The surface this nanobody covers on glutaredoxin-C1, a protein from flowering plants, is formed mainly by two helical stretches and a neighboring loop. The target's sequence is: MSNSNSPSSSSLSMDIDESTETRINRLISEHPVIIFTRSSSCCMCHVMRNLLFTIGVHPTVIQLDDNEIPAVPTTSDHSLTPAAFIGGICIGGLESLVALHVTGHLVPKLVQVGALWN

The nanobody starts as: EVQLVESGGGVVQPGGSLRLSCAASGFTIRSSSMSWVRQAPGKGPEWVSSIFGESGLILYADSVKGRFTISRDNSKNTLYLQMNSLRPEDTALYYCAKEDYSSDDGFEYSSQGTLVTVSS

Folding the sequences together gives this model.
Amino acid sequence: MSNSNSPSSSSLSMDIDESTETRINRLISEHPVIIFTRSSSCCMCHVMRNLLFTIGVHPTVIQLDDNEIPAVPTTSDHSLTPAAFIGGICIGGLESLVALHVTGHLVPKLVQVGALWN
Amino acid sequence: EVQLVESGGGVVQPGGSLRLSCAASGFTIRSSSMSWVRQAPGKGPEWVSSIFGESGLILYADSVKGRFTISRDNSKNTLYLQMNSLRPEDTALYYCAKEDYSSDDGFEYSSQGTLVTVSS
């Protein structure tokens, strides 16, 4: 049997698991606008999507398990779901997203990351 | 302590109107994002409308746009939902809600809700 598969030490199958933190950071870098949530059907997530849809942006929405939530790199001392990221930067939740919009800063950020066309 | 108490539900015929009220205490409605959410028998919660903070930006779900109007009276710390042209599919328990990141779906709901029944 040693004749078939002598992977360095590896008999066996070696599973290569991407850590939760690595996966989340990769998702943040791959998607210009992404929302992490405990439930993709939650009302707050729907409101956040509706605001962005009104602007013309369709965010990527990722549902996370409770054990994955701590890996989300938020800037807050509090658990933050749903949480939006634009261009790799944590924006926060619904109130933060609305604040950027009403102060005129949201659309420029979306253009900068390529989520909206000039 | 945050409290939300809603009222104004009832039984109406299709095409009728109702006005829901939600009295808030323990926080200032003007500085918060406030929402109406409904739950029909056997279904999950459905977002209806929101009014945001001091800006007063308003959003509606497509299913109610043009028929429902959200408003507030900051002097009474009270949120309203004027519902016109009611349809049987509007039958639901209606809750008012405040943004709350500590909850699973991001809202803190009123405890009881107010029942709206639209039937002939």

Residues are numbered sequentially along each chain, not by an antibody scheme. All structures and binding outcomes here are computer predictions, not measurements. Each step makes one or more swaps in the template, the best design so far.

What does F107L do to the starting nanobody? It gives a poorer predicted binder. The binder's Phe107 rests against target Cys43 and Met44, whereas the leucine variant cannot be placed reliably on the target. Leucine is also hydrophobic, so the ring's size or shape may matter. Phe107 stays.

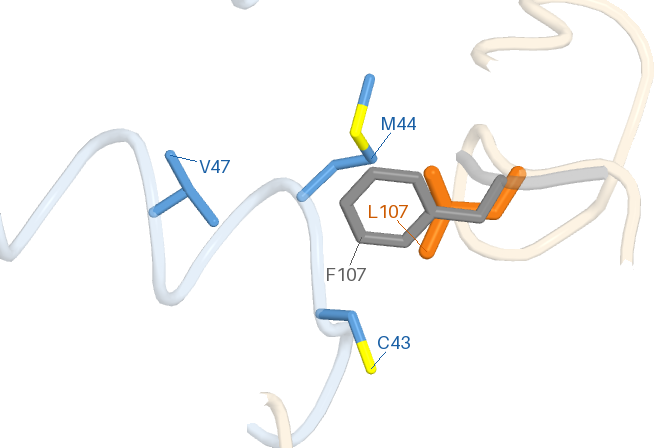
F107L near target Cys43, Met44 and Val47, with the old side chain gray, the new one orange and target residues blue. The close-ups each come from a single predicted structure, whose polar contacts are dashed; the text goes by what most predictions agree on, which may be fewer bonds.

How does Y101M fare? The calculation disfavors it. The binder's Tyr101 lies against Leu80 in the target's loop. Methionine yields no dependable model of the complex, so it is only an inference that a flexible chain substitutes poorly for the ring.

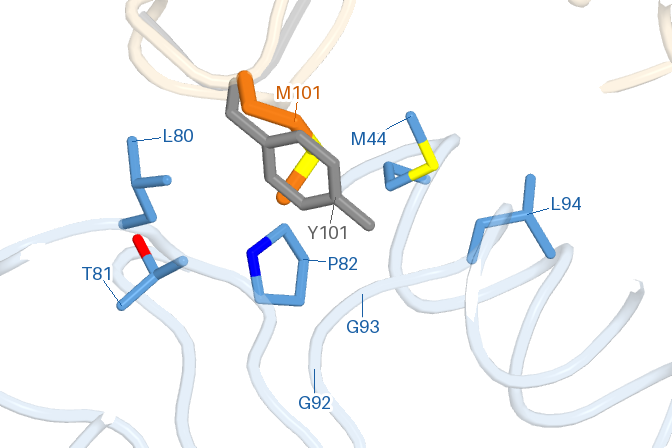
Y101M near target Met44, Leu80 and Leu94.

What about Y101G? This is a poorer predicted binder than the template. Glycine gives up the contact with target Leu80 and makes no lasting one of its own; it may also loosen the binder's loop. The starting design remains the template.

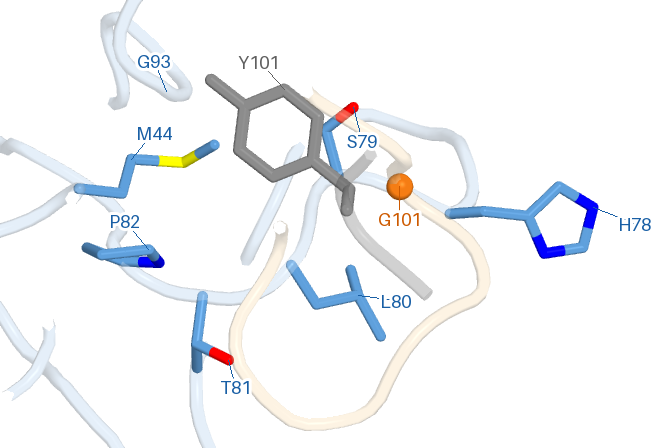
Y101G near target Met44, Ser79 and Leu80.

What follows from L57Y? The result is a better predicted binder. The binder's Leu57 only grazes target Leu51, Val98 and His101, while tyrosine settles against all three and Val102. The larger ring appears to span the two helices, outweighing a lost contact between binder Phe52 and target Val47. This design becomes the template.

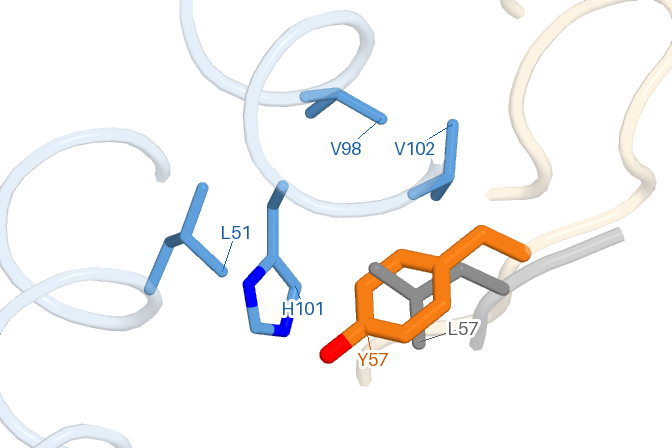
L57Y near target Leu51, Val98, His101 and Val102.

How does S50D compare with the new template? It is disfavored by the calculation. The binder's Ser50 brushes target Val47, and aspartate adds only a glancing contact with Leu94. A charge beside these hydrophobic residues probably sheds water without gaining a partner. The swap is dropped.

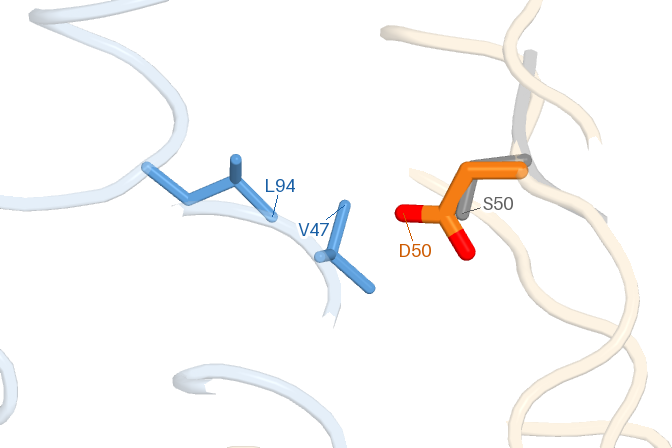
S50D near target Val47 and Leu94.

What is the effect of E108D? The calculation favors it. Neither side chain at binder position 108 keeps contact with the target, so the benefit is presumably indirect. The binder's Asp105 now lies against target Cys43, hydrogen-bonds to its backbone, and forms a backbone-to-backbone hydrogen bond with target Met44, although binder Val37 loses Cys43. Asp108 joins the template.

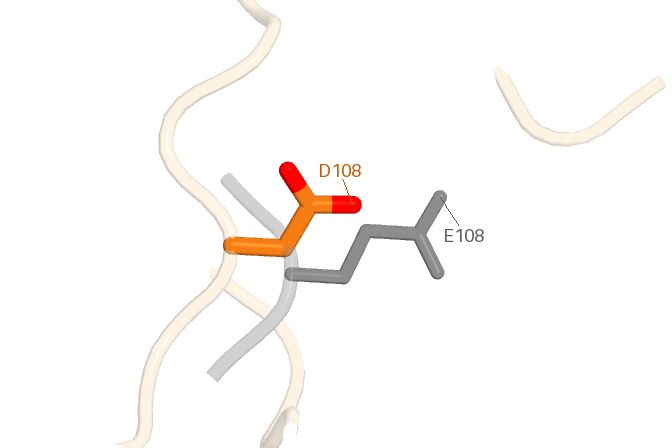
E108D, with no target residue near enough to draw.

Where does S102D lead? It leads to a poorer predicted binder. Neither residue at binder position 102 steadily touches the target, but nearby contacts shift. Binder Tyr101 loses a hydrogen bond to the backbone of target Glu95, and binder Asp105 loses its hold on target Cys43, which binder Val37 regains. These losses may explain the decline, and Ser102 stays.

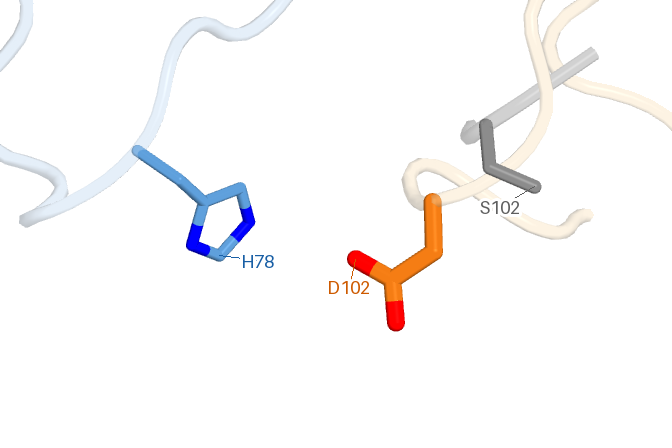
S102D near target His78.

What happens with S31T/S50Y/Y57F? The combination is a better predicted binder. Where binder Ser50 only brushed target Val47, Tyr50 sits against Val47, Leu94 and Val98. The binder's Phe57 gives up tyrosine's hydrogen bond to target His101 but covers Leu51, Val98, His101 and Val102, while position 31 stays off the interface.

Binder Phe52 also shifts from target Leu94 to Glu95, Ala99 and Val102, and binder Ser55 leaves Val102. Fuller coverage of the hydrophobic surface is a plausible cause, though no single swap can be credited. All three enter the template.

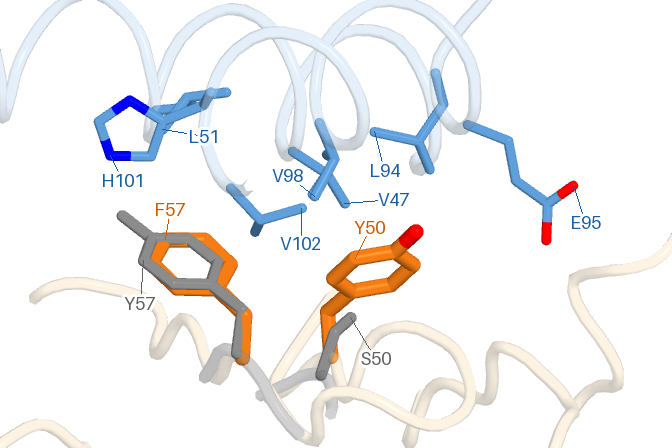
Y57F and S50Y near target Val47, Leu51, Leu94, Val98 and His101.

How does the calculation treat S33Y/Y50I/D100R? It strongly disfavors the set. In the template, binder Ser33 hydrogen-bonds to target Glu95, binder Tyr50 covers hydrophobic residues on both helices, and binder Asp100 has no stable contact. The variant has no trustworthy bound arrangement, so disruption at positions 33 and 50 is only a likely explanation. The template stands.

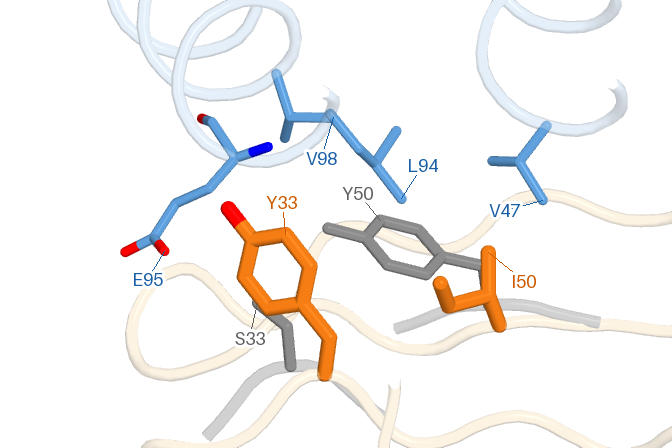
Y50I and S33Y near target Val47, Leu94, Glu95 and Val98.

What does Y50S/E54I/Y101G produce? It produces a much poorer predicted binder. Serine at binder position 50 loses target Leu94 and Val98 and scarcely reaches Val47. Glycine at 101 trades target Met44 for a faint touch on Leu80, and position 54 remains out of contact.

Binder Phe52 slips from target Glu95, Ala99 and Val102 back to Leu94. A new salt bridge between binder Asp104 and target Arg38 apparently cannot make up for the lost packing. None of these swaps is kept.

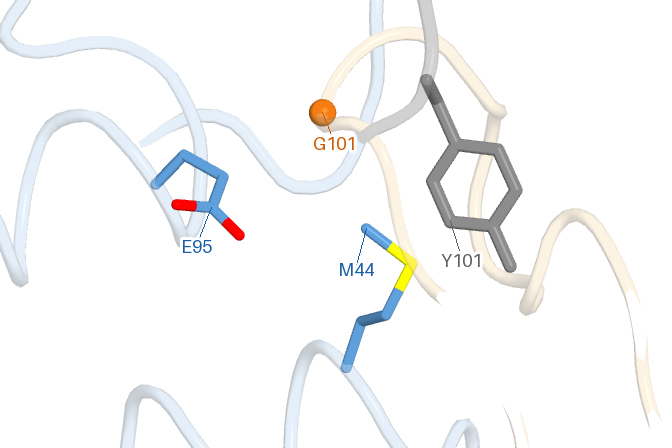
Y101G near target Met44 and Glu95.

What comes of L59V? It is heavily disfavored by the calculation. The binder's Leu59 meets target Leu51, whereas valine meets the polar Asn50 instead, and binder Tyr50 loses target Val98. The shorter side chain seems unable to reach its hydrophobic partner, unsettling the neighboring fit. Leu59 stays.

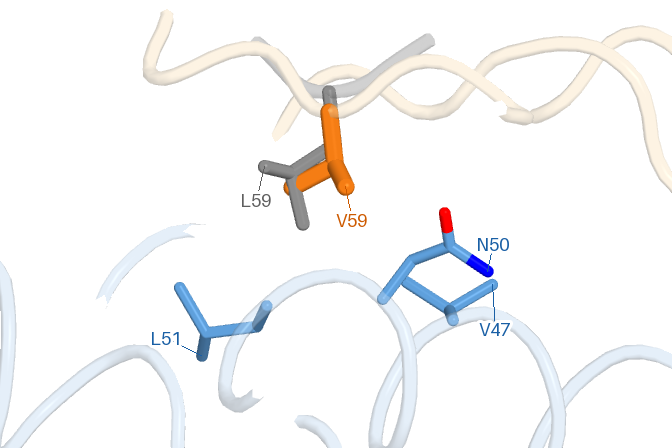
L59V near target Val47, Asn50 and Leu51.

How does F52M turn out? The variant is a far poorer predicted binder. The binder's Phe52 spans target Glu95, Val98, Ala99 and Val102, but methionine retains only Val98 and Ala99. A broad ring probably covers successive helical turns better than a narrow, flexible chain. The template keeps phenylalanine.

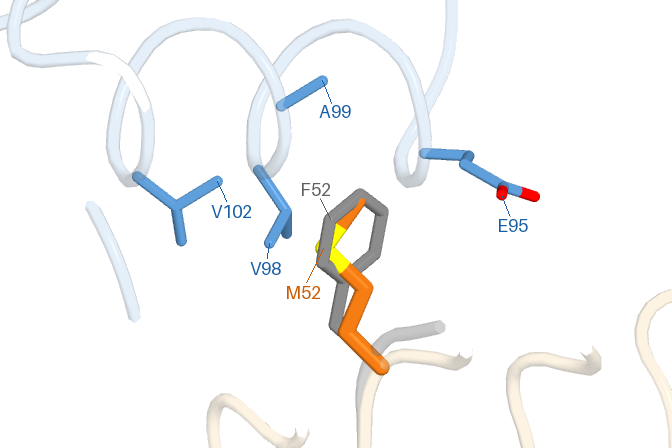
F52M near target Glu95, Val98, Ala99 and Val102.

What does S102H change? Predicted binding is about the same. The binder's Ser102 has no steady partner, and histidine merely skims target Leu80, presumably too lightly to matter. The swap is not carried forward.

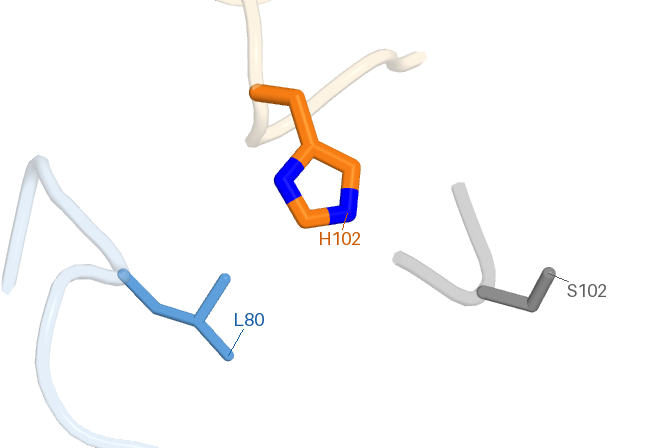
S102H near target Leu80, with the old binder superimposed on the new pose.

How does F52V/L59V/D104I compare? The calculation disfavors it by a wide margin. In the template, binder Phe52 and Leu59 press on the target's helices, while binder Asp104 lightly touches target Ser79. The variant's placement is too uncertain to read contacts from. L59V was costly alone, but this step cannot apportion the loss, and all three swaps are dropped.

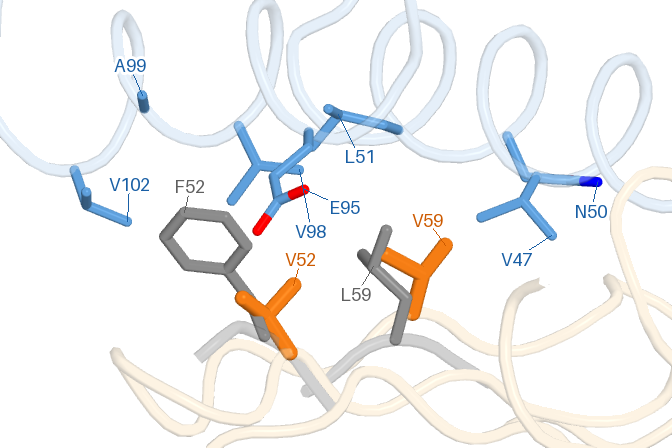
F52V and L59V near target Asn50, Leu51, Glu95, Val98 and Val102.

And F52V alone? It is a poorer predicted binder than the template. Of the ring's target partners, valine keeps only Val98, and binder Tyr50 and Phe57 both lose that residue. As with methionine, reduced coverage of the helix is the likely cost, so Phe52 stays.

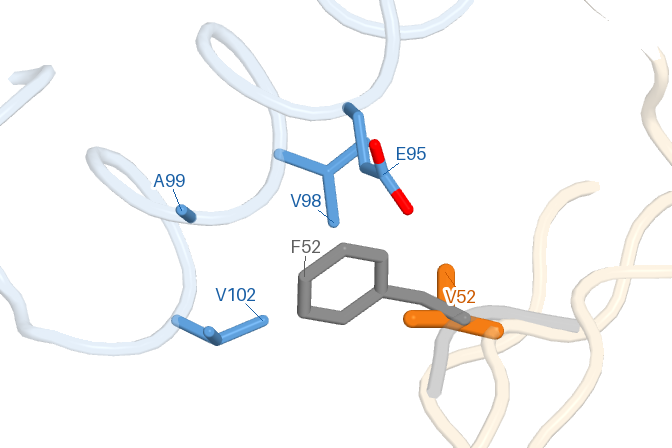
F52V near target Glu95, Val98, Ala99 and Val102.

What results from Y50N/E99I/F107V? This set is sharply disfavored by the calculation. It replaces binder Tyr50, which covers target Val47, Leu94 and Val98, along with binder Glu99 and Phe107, which both touch target Met44. No reliable complex emerges. Removing two rings may be responsible, but the effects cannot be separated. The template is unchanged.

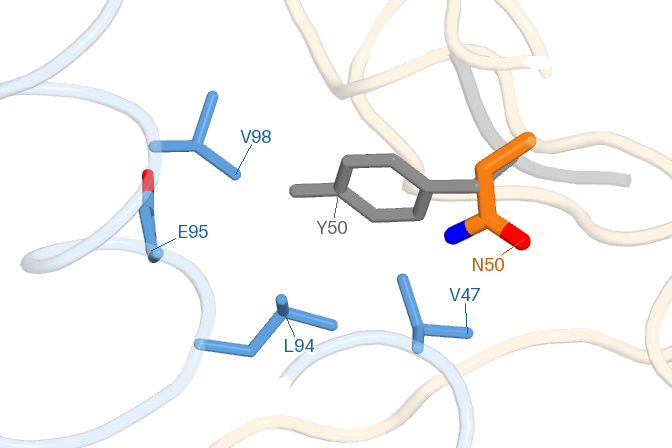
Y50N near target Val47, Leu94, Glu95 and Val98.

How does E99Y fare? The calculation puts it roughly level with the template. Tyrosine keeps binder Glu99's contact with target Met44 and adds Leu94 and Glu95. Binder Tyr50 gains a hydrogen bond to target Glu95, while binder Tyr101 loses target Met44. Gains and losses may cancel, and Glu99 is retained.

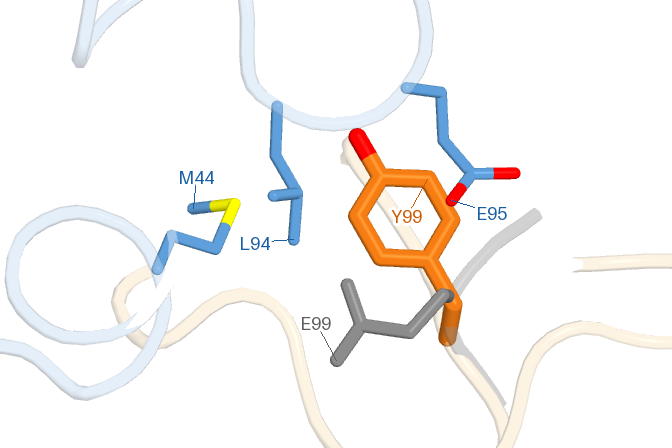
E99Y near target Met44, Leu94 and Glu95.

What does S102D do in the present template? Predicted binding is essentially unchanged. Neither serine nor aspartate holds a target contact, and Ser102 stays. The same swap was disfavored earlier, which suggests that its effect depends on the rest of the binder.

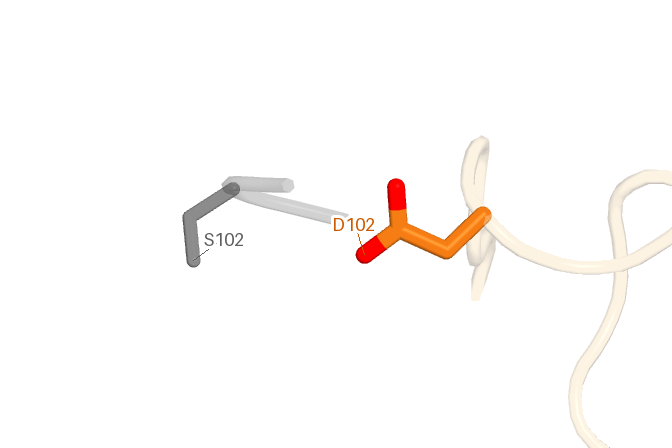
S102D, with the old binder superimposed on the new pose and no target residue near enough to draw.

The best design overall comes from the S31T/S50Y/Y57F step and differs from the start by S31T/S50Y/L57F/E108D. It is a far better predicted binder than the starting nanobody, with a confidently modelled interface. Its sequence is: EVQLVESGGGVVQPGGSLRLSCAASGFTIRTSSMSWVRQAPGKGPEWVSYIFGESGFILYADSVKGRFTISRDNSKNTLYLQMNSLRPEDTALYYCAKEDYSSDDGFDYSSQGTLVTVSS

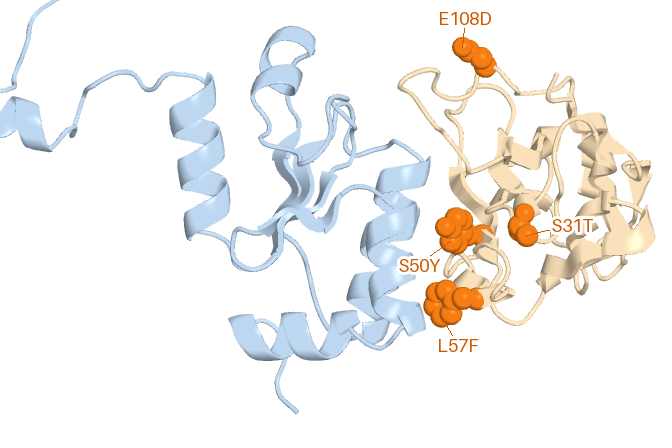
The final complex, with the target pale blue, the binder pale orange and side chains that differ from the start as orange spheres.

Against this target, the predictions favor aromatic side chains spread over the hydrophobic faces of both helices. Binder Tyr50 covers target Val47, Leu94 and Val98; binder Phe52 covers target Glu95, Val98, Ala99 and Val102; and binder Phe57 links target Leu51 to Val98, His101 and Val102. Binder position 59 does best with leucine's reach to target Leu51.

Alongside them, binder Trp47 lies on target Cys43, His46, Val47 and Asn50, binder Val37 meets Cys43, and binder Tyr101, Phe107 and Glu99 gather around target Met44. Rings are preferred at 101 and 107, while 99 accepts glutamate or tyrosine. Hydrogen bonds join binder Ser33 to target Glu95 and the backbone of binder Tyr60 to target Asn50, though neither is tested alone. Away from direct contact, aspartate is favored over glutamate at binder position 108.

The predictions argue against replacing the binder's rings at 52, 101 or 107 with smaller or more flexible side chains, shortening Leu59, or placing a negative charge at position 50.